Changes to a minibinder against an SRCR domain of human lysyl oxidase homolog 4

The binder covers a patch on an SRCR domain of human lysyl oxidase homolog 4 where a helix exposes leucine and isoleucine side chains. Beside them run strands carrying glutamate and arginines, and a nearby loop presents another arginine and a tyrosine.

Target sequence: VRLRSGAQVGEGRVEVLMNRQWGTVCDHRWNLISASVVCRQLGFGSAREALFGARLGQGLGPIHLSEVRCRGYERTLSDCPALEGSQNGCQHENDAAVRCN

Starting binder, 77 residues: SKKARRRYRFFKRQLKKARKRIKKNPVSDRARRIYNNLAEVVDIYLKAIEEDDPEFPLEILFQILTENLAYLEELLQ

Every structure and every effect on binding here is a prediction model's guess, presumably a reasonable one, and none has been measured.

In the binder's second helix, R30 and R33 form salt bridges with target E49, N37 hydrogen-bonds to the backbone of target A50, and V41 lies against target L32 and I33. In the following loop, F56 and P57 meet target R71. The third helix sets L61 and I64 against the target helix, while E67 and N68 supply hydrogen bonds. Each mutant is built on and compared with the template, meaning the best design so far. Residues belong to the binder unless marked as the target's.

For this binder, L61->F is predicted to hinder binding severely. Leucine in the third helix rests on target I33, and phenylalanine keeps that contact while also reaching target R71. Farther away, R33 loses its packing against target L51 and R55, so the larger ring may be shifting the whole binder.

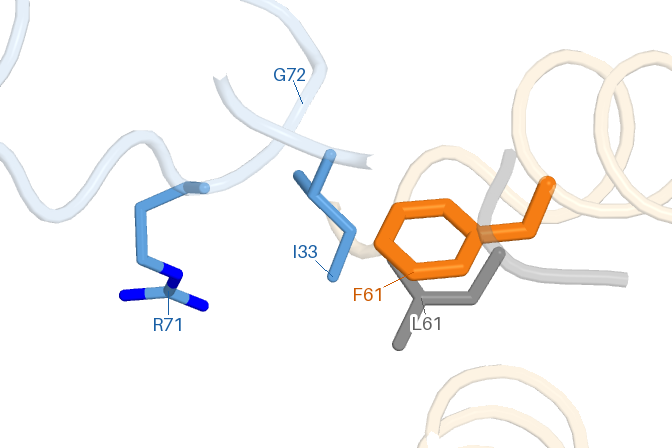
L61->F beside target I33, R71 and G72, with the old side chain gray, the new one orange and target residues blue. Here and below, any dashes link polar atoms that lie close in one sampled model; a bond that most other predictions lack is treated as absent in the text.

The binder is altered by N36->E, and its modelled grip on the target loosens. Neither side chain at this second-helix position has a consistent partner on the target, so the contacts do not explain the loss.

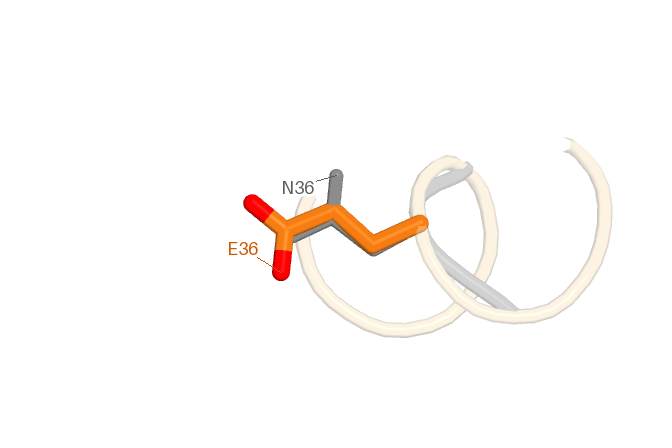
N36->E, with no target residue near enough to draw.

Within the binder, the R33->W and E67->I changes greatly decrease predicted affinity. Tryptophan still lies against target R55 but gives up the salt bridge to target E49. Isoleucine cannot make glutamate's hydrogen bond to target S46 and only grazes the surface. A new salt bridge from D53 to target R71 apparently fails to compensate, and either change could be the costly one.

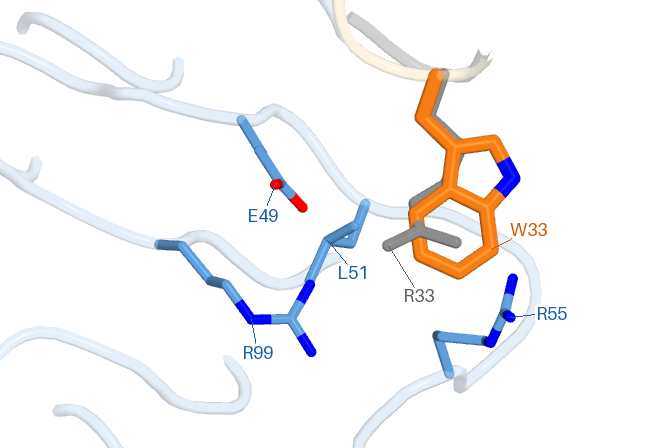
R33->W with target E49, L51, R55 and R99.

For this binder, R30->A together with E55->R is expected to hinder binding badly. The mutant cannot be placed reliably on the target, so its contacts are unknown. Alanine necessarily removes a salt bridge to target E49, and the loop arginine would put positive charge near target R71. Both are plausible causes.

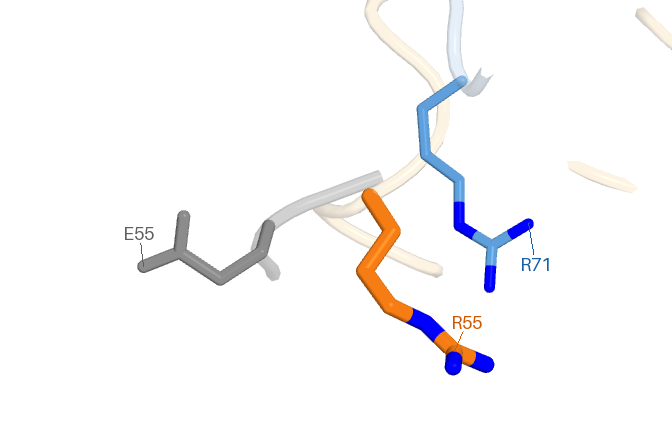
E55->R near target R71.

The binder is altered by R30->Y alone. Its predicted grip is thereby much loosened, and no dependable bound arrangement emerges. Tyrosine offers bulk but no positive charge, which suggests that arginine's pairing with target E49 matters despite the like charge of target R99 nearby.

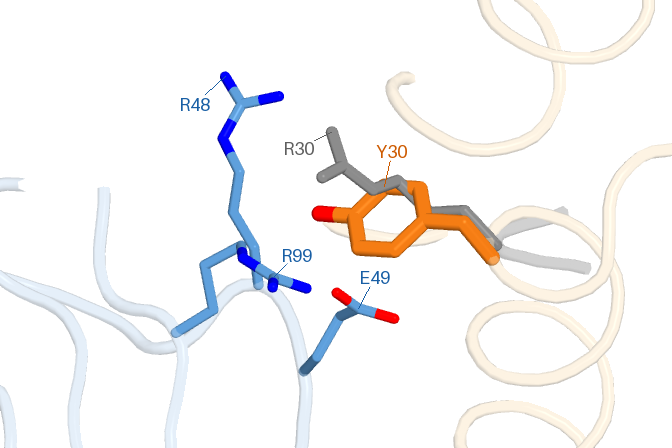
R30->Y laid onto the template's pose, with target R48, E49 and R99.

Within the binder, the F56->W change increases computed affinity for the target. Both rings lie against target R71, but the broader indole probably makes a better face for the arginine's flat, charged end. D53 also gains a salt bridge to that arginine, and the hydrogen bond from N68 moves from the backbone of target A47 to that of target R48. This mutant replaces the starting design as the template.

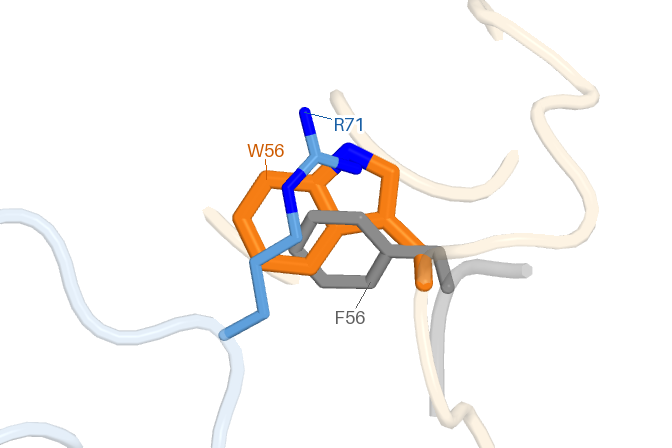
F56->W against target R71.

For this binder, combining N37->L with I64->F strongly hinders predicted binding and leaves the complex uncertain. Leucine cannot reproduce the asparagine's hydrogen bond to the backbone of target A50. Phenylalanine may be too large where isoleucine fits against target L32, I33 and S36. The two effects cannot be separated here.

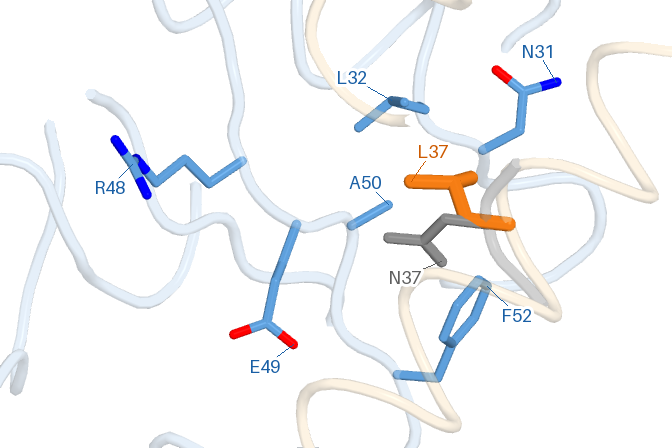
N37->L laid onto the template's pose, with target N31, L32, R48, E49, A50 and F52.

The binder is altered by L61->Q and N68->Y. Its modelled grip becomes far looser, with no trustworthy placement on the target. Glutamine puts a polar group where leucine covers target I33. Tyrosine replaces a compact amide that both touches target L32 and bonds to the backbone of target R48. Either could unseat the third helix.

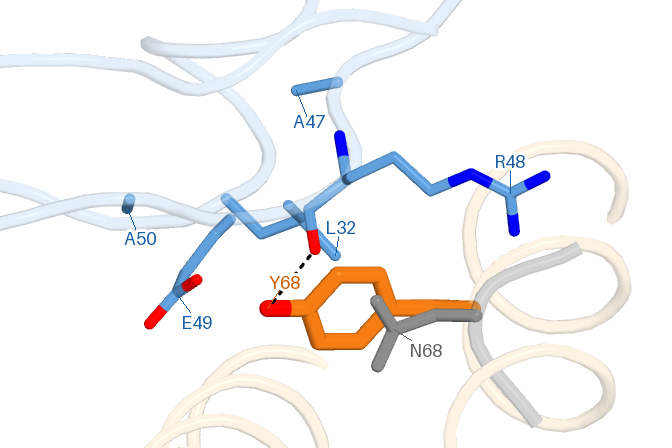
N68->Y with target L32, A47, R48, E49 and A50.

Within the binder, the R30->E and E55->D changes sharply decrease expected affinity, and the binding geometry is unresolved. Glutamate at position 30 would face target E49 with a like charge instead of forming a salt bridge. E55 only brushes target R71 and Y73, so the charge reversal is the likelier cause, although this mutant does not isolate it.

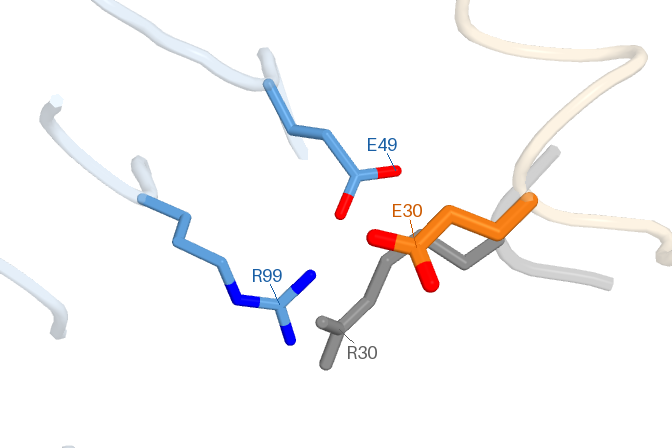
R30->E with target E49 and R99.

For this binder, I34->V together with V41->A is predicted to help binding. Both changes shrink side chains on the second helix. V34 still touches target E49, while A41 keeps target L32 and lets go of target I33. Elsewhere, I44 gains target N31 and P57 gains target G72, while N37 loses target L32 and I64 loses target I33. Less bulk may let the helix settle more comfortably, though neither change can be credited alone. Both join W56 in the template.

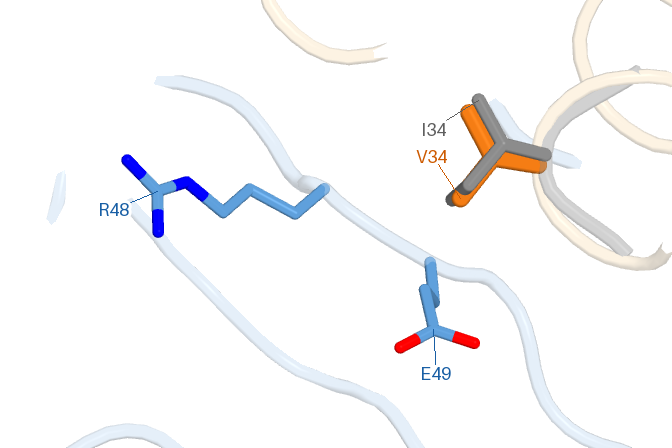
I34->V beside target R48 and E49.

The binder is altered by E67->D, and its computed grip stays about as it was. The shorter acid still hydrogen-bonds to target S46, so this contact seems to tolerate either length. The template keeps E67.

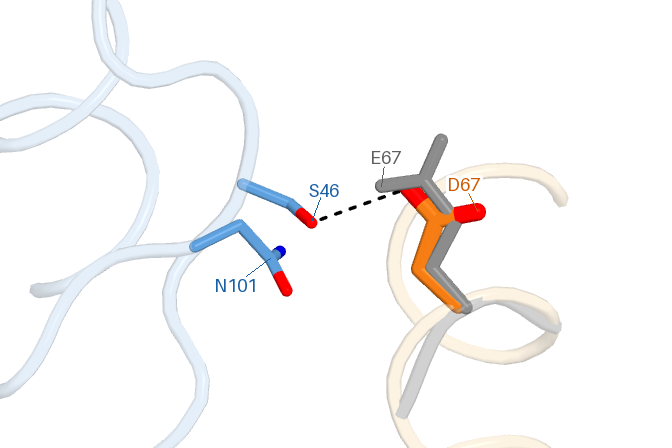
E67->D with target S46 and N101.

Within the binder, the P57->G change does not appreciably alter predicted affinity. Proline lies against target R71, G72 and Y73, whereas glycine holds no lasting contact. W56 moves from target R71 to target Y73, and both A41 and I64 pick up target I33, which may offset the loss. The template keeps P57.

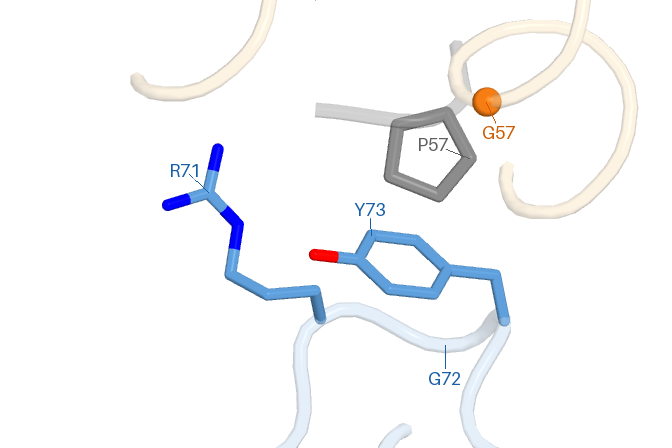
P57->G with target R71, G72 and Y73.

For this binder, R30->Q with A41->E is expected to hinder binding greatly, and the modelled complex is too uncertain to read. Neutral glutamine cannot keep the salt bridge to target E49. Glutamate would push a larger, charged group against target L32, where alanine sits in the template. Either or both may be responsible.

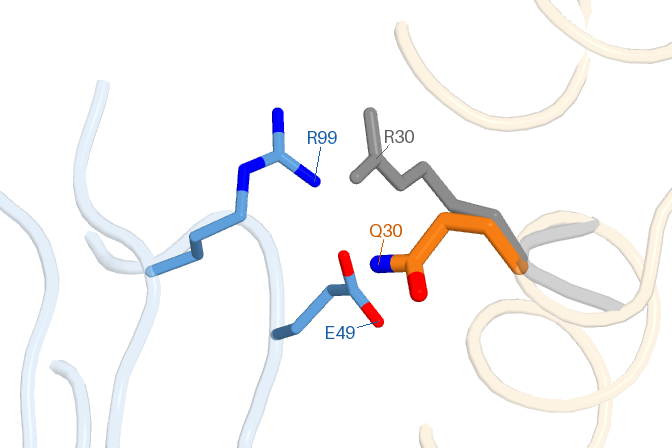
R30->Q laid onto the template's pose, with target E49 and R99.

The binder is altered by N37->Y and L61->M. Its predicted grip is thereby loosened drastically, and it finds no convincing position on the target. Tyrosine probably cannot fit where asparagine bonds to the backbone of target A50. Methionine seems a milder change beside target I33, but its share of the loss is unknown.

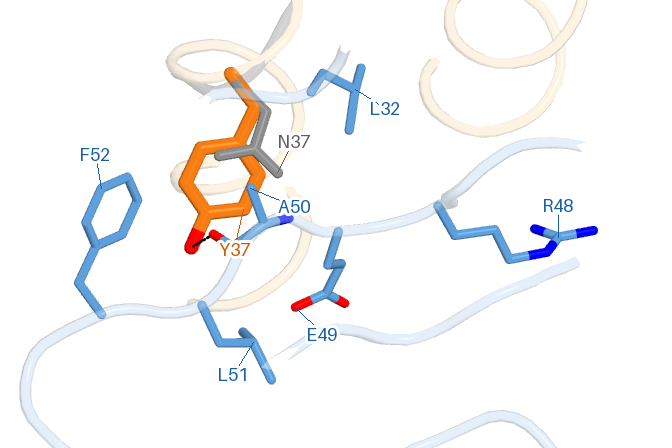
N37->Y with target L32, R48, E49, A50, L51 and F52.

Within the binder, the E74->R change leaves modelled affinity essentially unaltered. The glutamate, late in the third helix, has no regular target partner. Arginine comes near the like-charged target R48, perhaps at little cost because water screens charges at the edge of an interface. The template keeps E74.

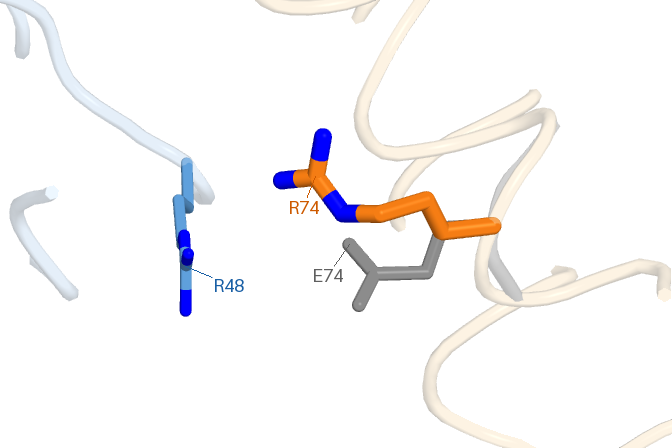
E74->R near target R48.

For this binder, I44->E hinders computed binding. Isoleucine in the second helix covers target N31 and I33, and glutamate retains only the latter contact. The lost packing and a charge beside a hydrophobic side chain probably explain the decline, and the change is not kept.

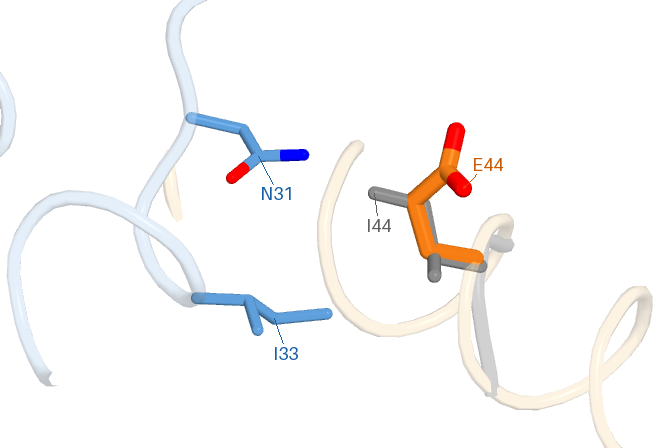
I44->E with target N31 and I33.

The best design overall carries I34->V, V41->A and F56->W. It is predicted to bind far better than the starting binder, and its interface is modelled with confidence.

Final sequence: SKKARRRYRFFKRQLKKARKRIKKNPVSDRARRVYNNLAEAVDIYLKAIEEDDPEWPLEILFQILTENLAYLEELLQ

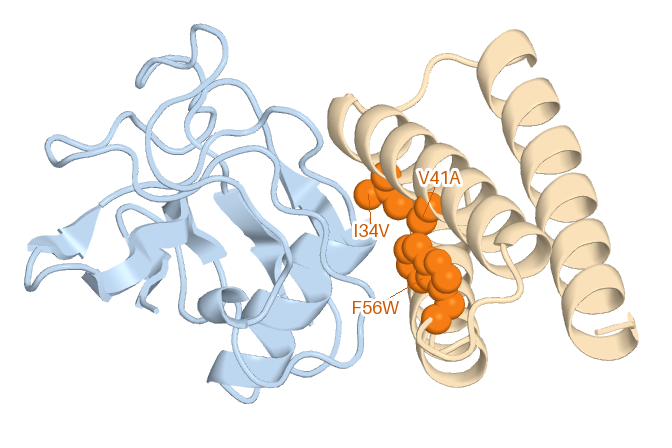
The whole final complex, with the target pale blue, the binder pale orange and the side chains changed by I34->V, V41->A and F56->W as orange spheres.

The predictions favor a binder that meets target E49 with arginines at positions 30 and 33. Every mutant lacking R30 fares far worse, including one with no other change, while the case for R33 rests on a double mutant. They also favor asparagines at 37 and 68, whose compact amides bond to the target backbone, although these too are replaced only alongside other changes. At 67, either acid serves target S46.

Around target L32 and I33, the predictions favor nonpolar side chains of modest size: alanine at 41, paired with valine at 34 along the same helix, isoleucines at 44 and 64, and leucine at 61. Extra bulk pays at 56, where tryptophan lies against target R71 and D53 adds a salt bridge. Positions 57 and 74 each tolerate the change tried. The things to avoid are loss of the positive charge at 30, phenylalanine at 61, acids facing the hydrophobic patch or at 36, and probably bulky replacements for the two backbone-binding asparagines.